Tuning a minibinder against a Bacillota nitroreductase

The target is a nitroreductase from Bacillota, and the binder is a three-helix protein of 66 residues.

Target sequence: MTFLDLAKKRCSVRSFTKEPVDPALLAVILEAGRVAPTAANSQSQRIVIIDEKEDLRLLSEVAQIYGAPLALLICADQDATWKRSFDNFDTGPIDTAVVMTHMTLAAADVGLGAVWVDYFKPEKVKALFNLPSSWHPFHLLAIGKPNVPLKSPDRHATLRLPLDKTVFRLEDIRK

Starting binder: DPVRRAWRIYQSMSPTDRRWARRFFANSYRRFRRALRESGDAEERRLLREYIASLRVVLRLMRREQ

The predicted pose of the binder on its target:
Amino acid sequence: MTFLDLAKKRCSVRSFTKEPVDPALLAVILEAGRVAPTAANSQSQRIVIIDEKEDLRLLSEVAQIYGAPLALLICADQDATWKRSFDNFDTGPIDTAVVMTHMTLAAADVGLGAVWVDYFKPEKVKALFNLPSSWHPFHLLAIGKPNVPLKSPDRHATLRLPLDKTVFRLEDIRK
Amino acid sequence: DPVRRAWRIYQSMSPTDRRWARRFFANSYRRFRRALRESGDAEERRLLREYIASLRVVLRLMRREQ
Repeated sequence: MTFLDLAKKRCSVRSFTKEPVDPALLAVILEAGRVAPTAANSQSQRIVIIDEKEDLRLLSEVAQIYGAPLALLICADQDATWKRSFDNFDTGPIDTAVVMTHMTLAAADVGLGAVWVDYFKPEKVKALFNLPSSWHPFHLLAIGKPNVPLKSPDRHATLRLPLDKTVFRLEDIRK
Repeated sequence: DPVRRAWRIYQSMSPTDRRWARRFFANSYRRFRRALRESGDAEERRLLREYIASLRVVLRLMRREQ
């Protein structure tokens, strides 16, 4: 399978079996995250594994994780993030999203389903798990064995904008 | 094969990450044993027993490599 085939195959999965995630597959997902590029190689990502039943139950009170047997909480350590010198733009949210993207593709590649979840109040998650004060929780990744058929890789023909709506030559925008 | 999968990812790691992986898999083993003691669901118990057995084998292999 080519990388492009994998990118087309990956889809958000919101229904999971009760099967625990194979620790070897989780290790592959975590390695994919470790090798992701980050601004200035800052590596500010801090990944919390949440797979105890009580911790998942508590997490589900503050975020929708669709009954997944595993969640990864992706934080940035804000003391370690890269900041652009001329305007102080902090790349923590970008770097953690790149790490997340690596991990979602790895999950698809090993036959697991995943869904990215950002709809939660960060302060509630920090308090729930007593996160270090410098860690900001940006994303959750809910992971498990899919309990539904995956969406077709052909879906992009109708659901994604055509290339001429998102890709431009400089001459096309100079007017 | 769960044992082969765990061994393959472990062998691909640096010495530092192999130490992390040994702790990670040992933790997974303990967590699955605890989950089995607390589970009343027959299918969950069956799956947990399979993973526990696989982890026991792979942890033994990792110990011998040291």

The site centers on a target loop, E19 to D22, and the helix that follows from P23. Its nonpolar patch, which includes nearby I49, is bordered by charged residues such as R34, D51, E52 and D109.

Every structure and effect here comes from computational prediction, with nothing measured. Each mutant is made from the incumbent, the best design so far, and compared with it.

Q: Binder E44 forms a salt bridge with target K53, L47 packs on target E19 and P20, and L55 on target P23. Would E44R, L47V and L55D strengthen binding?

A: No, binding is predicted to weaken sharply. V47 keeps the same partners, but R44 loses the bridge and D55 only grazes P23. Placing a charge against a nonpolar proline ring is a plausible cost.

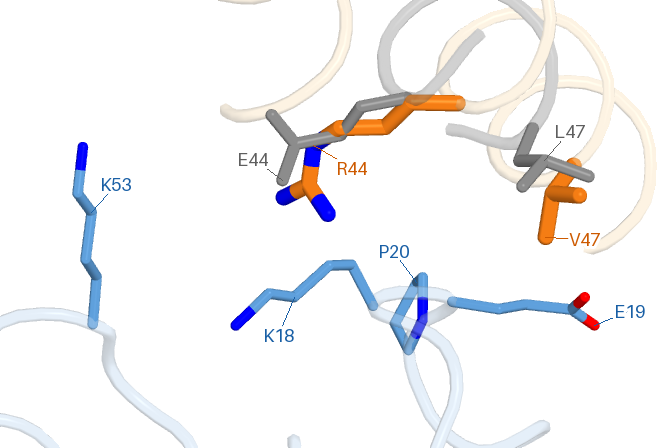
L47V and E44R near target K18, E19, P20 and K53, with old side chains gray, new ones orange and target residues blue. Only one of the repeated predictions is pictured each time, with dashes for its possible hydrogen bonds; the description keeps to bonds found in a majority of the models.

Q: Binder E44 pairs with target K53, L48 brushes target P20, and Y51 hydrogen-bonds to target E19 while lying on P20 and D22. Could E44N, L48K and Y51H weaken the interaction?

A: Yes, a large drop is predicted. No reliable pose emerges, so the new contacts are unknown. Histidine may be too short to replace tyrosine, though the other mutations could also contribute.

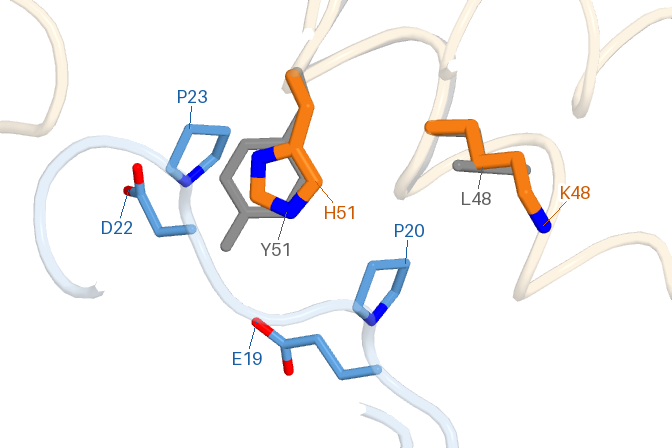
Y51H and L48K beside target E19, P20, D22 and P23.

Q: Binder R5 contacts target D22 and L25, D17 pairs with target R34 near the like-charged E31, and L48 skims target P20. Is the R5E, D17S, L48M mutant stronger, weaker or unchanged?

A: Much weaker, by prediction. M48 settles onto P20, but the salt bridges at binder positions 5 and 17 vanish, and binder W20 leaves target L30. Glutamate probably suits this acidic neighborhood poorly.

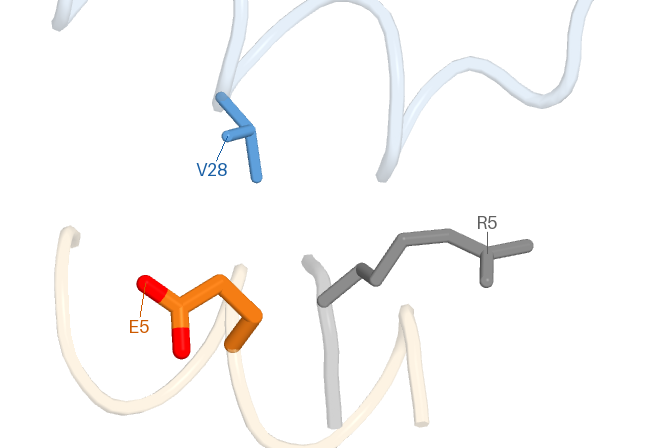
R5E near target V28, with the old binder laid onto the new pose.

Q: Binder F24 rests on target P23, L26 and I49, D41 grazes target K18, and Y51 grips the target's E19 loop. True or false: F24W, D41N and Y51M would outperform the incumbent.

A: False, the mutant is predicted to fall far behind, with no dependable pose. Tryptophan may crowd the nonpolar patch, and methionine lacks tyrosine's ring and hydroxyl.

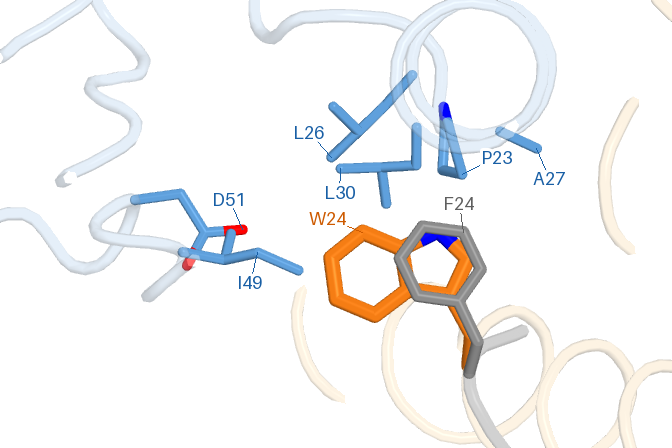
F24W among target P23, L26, A27, L30, I49 and D51.

Q: Binder L47 lies on target E19 and P20, while S54 and V58 have no steady contact. Are L47H, S54H and V58L worth making?

A: Probably, yes. A gain in binding is predicted, and this mutant becomes the incumbent. H47 packs on E19, H54 hydrogen-bonds to target D22, and L58 just reaches target A24. Binder R5 trades D22 for target D109 and V110, and binder P2 meets target L25. Histidine's reach and hydrogen bonding plausibly suit the acidic loop, but the three mutations share the credit.

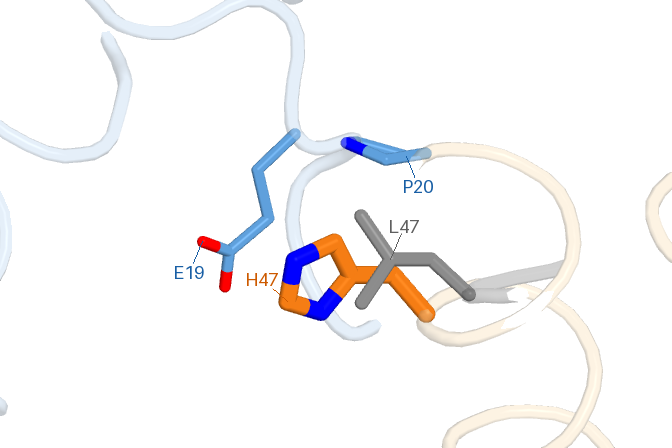
L47H beside target E19 and P20.

Q: Binder M13 brushes target E31, H47 sits on target E19, and Y51 hydrogen-bonds to E19 and the target's P20 backbone. True or false: M13N, H47D and Y51W strengthen binding.

A: False; predicted binding gets weaker. N13 stays peripheral. W51 keeps the backbone bond and much of the packing but loses the bond to E19, while D47 puts a negative charge beside that same glutamate. Either could explain the decline.

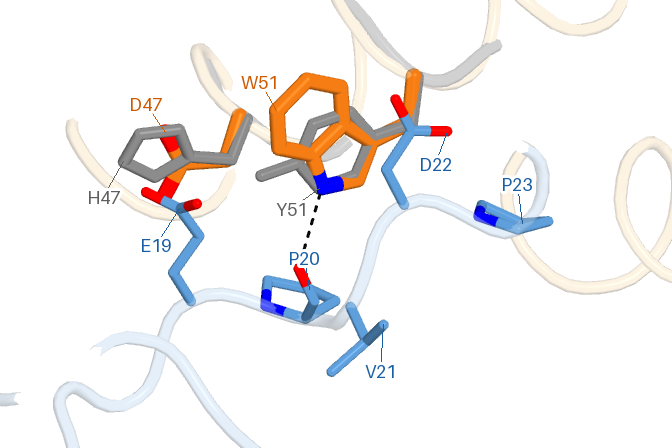
Y51W and H47D along target E19 to P23.

Q: Binder V3 and L58 lightly touch target A24, and S28 packs on target P23. With V3Q, S28G and L58F, would binding get stronger?

A: No, it is predicted to weaken greatly. F58 packs on A24 and Q3 hydrogen-bonds to target D22, but binder H54 loses its own bond there and G28 scarcely meets P23. Glycine may also destabilize the binder's second helix.

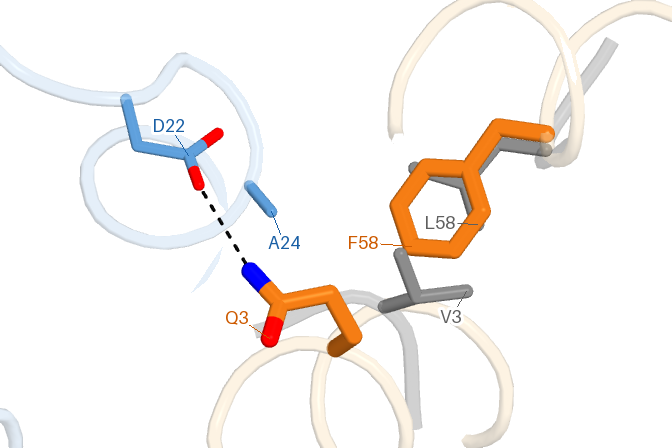
V3Q and L58F near target D22 and A24.

Q: Binder F32 covers target P20 and P23, L48 now packs on P20, and L58 grazes target A24. Could F32Y, L48F and L58F weaken the interaction?

A: Yes, severely, according to the prediction, which yields no trustworthy pose. All three mutations add bulk, so crowding is a reasonable guess.

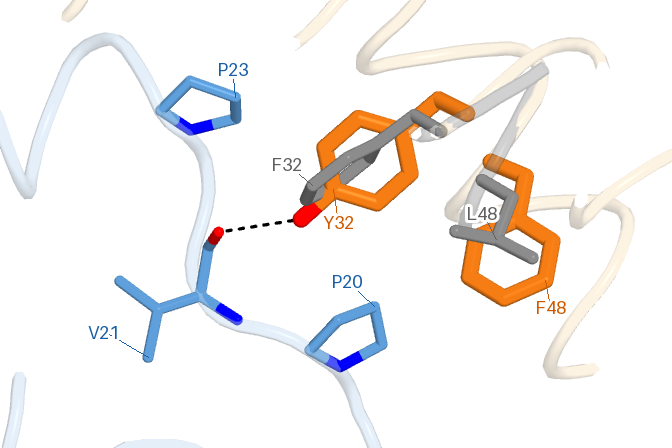
F32Y and L48F around target P20, V21 and P23.

Q: Binder I9 packs on target V28 and E31, A21 has no steady partner, and S28 lies against target P23. Where do I9V, A21L and S28N put the mutant: stronger, weaker or unchanged?

A: Stronger, in the prediction, so it becomes the incumbent. V9 and N28 keep the same partners, and L21 just reaches target A27. Binder W20 regains target L30 and binder F25 packs on target P23 and A24, although binder F24 leaves L30 and binder R34 loses target E52. The helices may nest more snugly, but no single mutation can be credited.

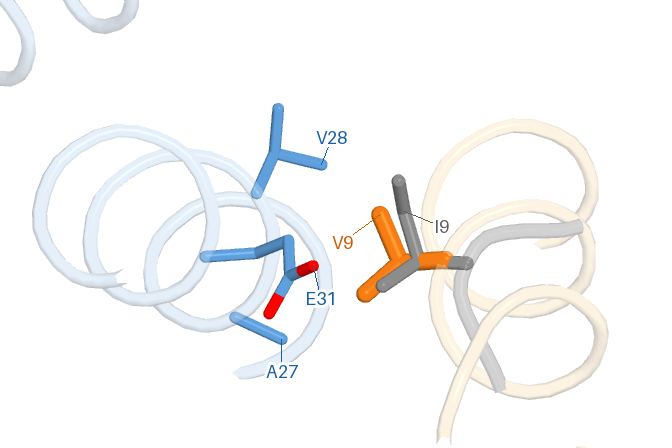
I9V facing target A27, V28 and E31.

Q: Binder R18, A42 and R49 make no lasting target contact. True or false: R18Q, A42R and R49A would beat the incumbent.

A: False, a tie is predicted, and the incumbent stays. The replacements also remain clear of the target, which probably explains why the charge changes matter little.

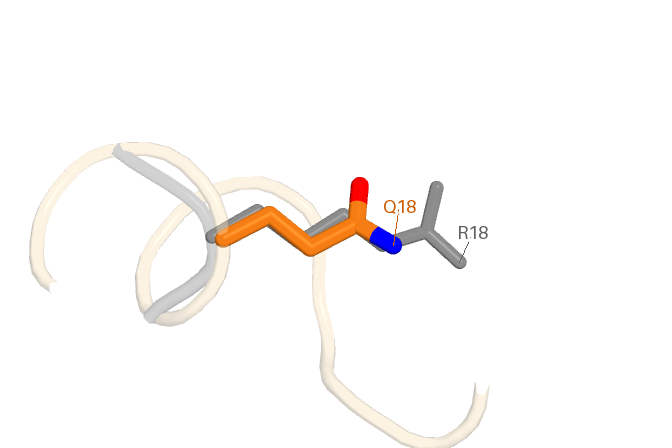
R18Q, with no target residue close enough to draw.

Q: Binder T16, N27 and M62 have no steady target partners. Is it worth trying T16A, N27R and M62A?

A: Not for binding; little change is expected. None of the new side chains engages the target. Binder F25 loses its packing on target P23 and A24, so those particular contacts seem dispensable here.

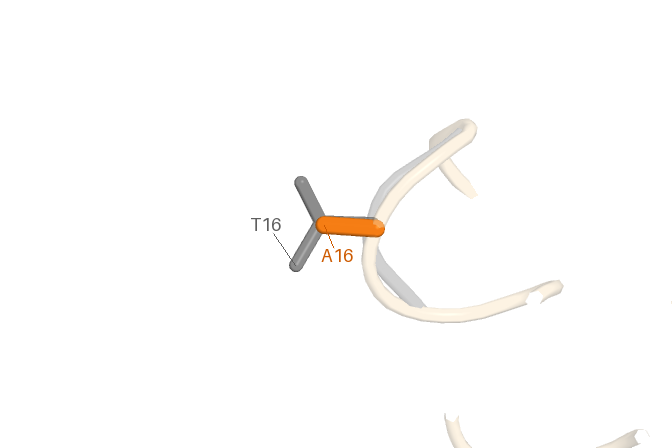
T16A, with no target residue within drawing range.

Q: Binder E44 pairs with target K53, while Y29 and R49 stay off the interface. True or false: Y29L, E44Y and R49A strengthen binding.

A: False; predicted binding is essentially unchanged. L29 and A49 find no partner, while Y44 spreads over target K18, E19, P20 and K53. That packing may compensate for the lost salt bridge.

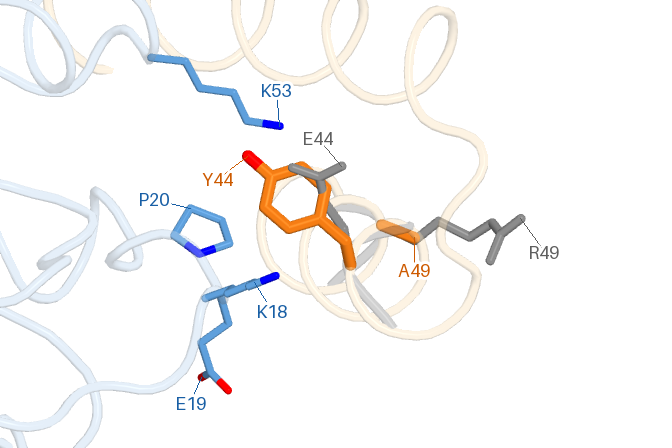
E44Y and R49A, with target K18, E19, P20 and K53.

Q: Binder D1, A42 and A53 hold no steady contact with the target. If the binder carried D1G, A42R and A53G, would it bind more strongly?

A: No, binding is expected to stay about the same. All three positions remain out of contact, and even a helical glycine appears tolerated at binder position 53.

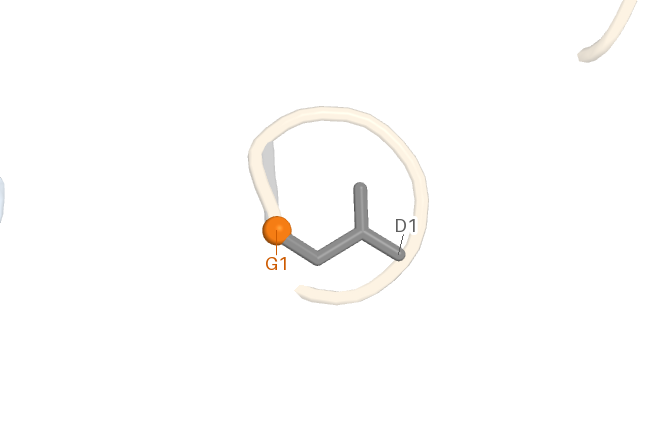
D1G, with no target residue near enough to show.

Q: Binder R18 and A35 lack steady partners, and E44 bridges to target K53. Could R18Q, A35D and E44Y weaken the interaction?

A: Unlikely; it is predicted to stay similar. Q18 remains free and Y44 again packs on the target loop. D35 sits near the like-charged target E52, whose salt bridge passes from binder R31 to binder R34. This edge seems able to rearrange.

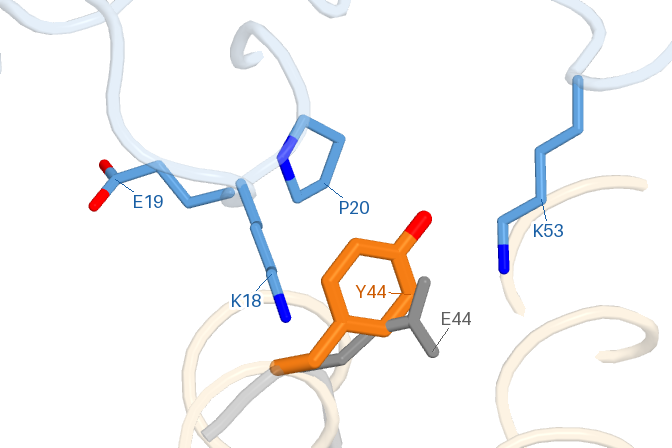
E44Y beside target K18, E19, P20 and K53.

Q: Binder A6 sits on target A24, F25 on target P23, A24 and A27, and R31 pairs with target D51 and E52. Do A6L, F25H and R31M give a stronger binder, a weaker one or no change?

A: A far weaker one is predicted, without a reliable pose. Leucine may not fit where alanine did, histidine brings polarity to a nonpolar patch, and methionine cannot form salt bridges. Their separate effects are unknown.

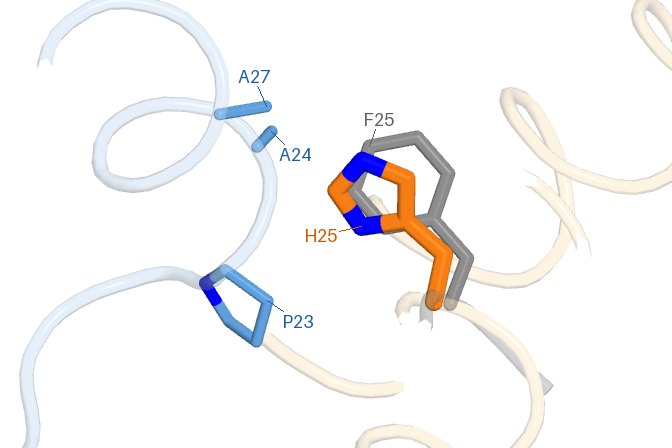
F25H near target P23, A24 and A27, with the mutant laid onto the earlier design's pose.

Q: Binder V9 packs on target V28 and E31, W20 on target L30, and L21 brushes target A27. True or false: V9A, W20Y and L21H would outperform the incumbent.

A: False, the mutant is predicted to do much worse. H21 packs on A27, but A9 and Y20 both lose touch with the target. These smaller side chains probably leave its helix poorly covered, despite new packing elsewhere.

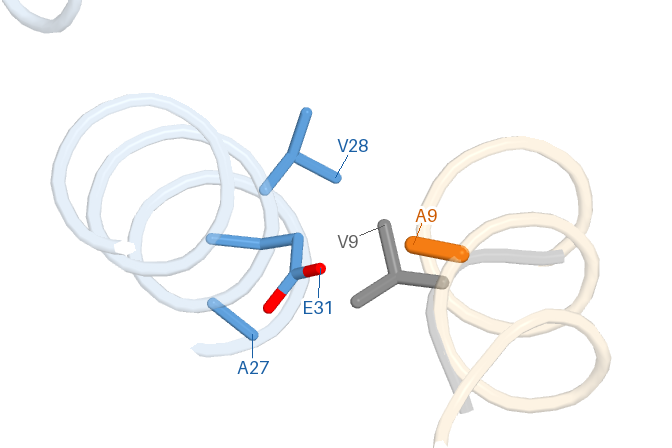
V9A opposite target A27, V28 and E31.

Q: Binder P2 rests on target L25, F24 on target L26 and I49, and L58 skims target A24. Are P2K, F24Y and L58I worthwhile?

A: Probably not; binding is predicted to fall steeply. All three keep their partners, and Y24 adds target P23, so the contacts do not explain the loss. Burying tyrosine's hydroxyl in a nonpolar patch is one possibility.

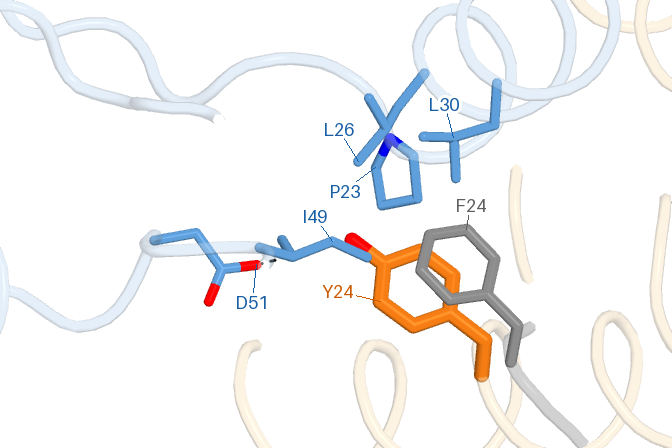
F24Y among target P23, L26, L30, I49 and D51.

The best design combines L47H, S54H and V58L with I9V, A21L and S28N. It is predicted to bind far better than the starting binder, with a confidently modelled interface.

Final binder: DPVRRAWRVYQSMSPTDRRWLRRFFANNYRRFRRALRESGDAEERRHLREYIAHLRVLLRLMRREQ

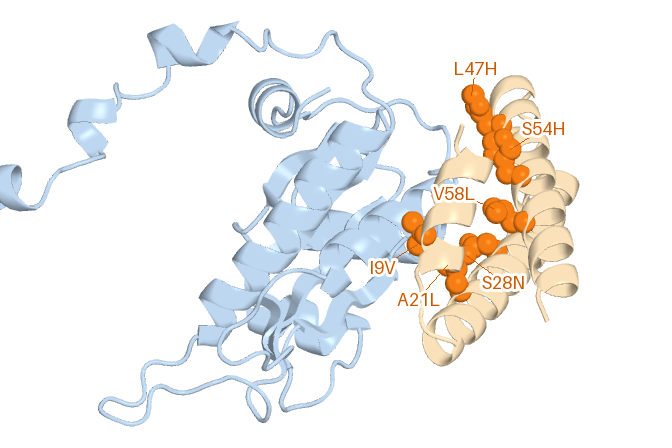
The final complex, with the target pale blue, the binder pale orange and side chains that differ from the start as orange spheres.

What does this target want? Because the mutations come in groups, each preference is an inference. Along the target helix, the predictions favor nonpolar cover: binder F24 on target L26 and I49, W20 on L30, V9 on V28, a small A6 on A24, and F25, F32 and L55 around P23. Binder N28 also fits against that proline.

At the target's acidic loop, they favor side chains that can both pack and hydrogen-bond. Binder Y51 and H47 engage target E19, and binder H54 reaches target D22. Every mutant that replaces Y51 fares worse. Around the rim, the preferred design matches charges, with binder R5 on target D109, R31 on target D51 and E52, and D17 on target R34. Binder position 44 accepts glutamate or tyrosine.

The predictions argue against acidic residues at binder positions 5, 47 and 55, larger or more polar rings at 24, alanine at 9 and glycine at 28. Phenylalanine and isoleucine at 58 appear only in losing mutants. Changes confined to positions away from the interface leave predicted binding about where it was.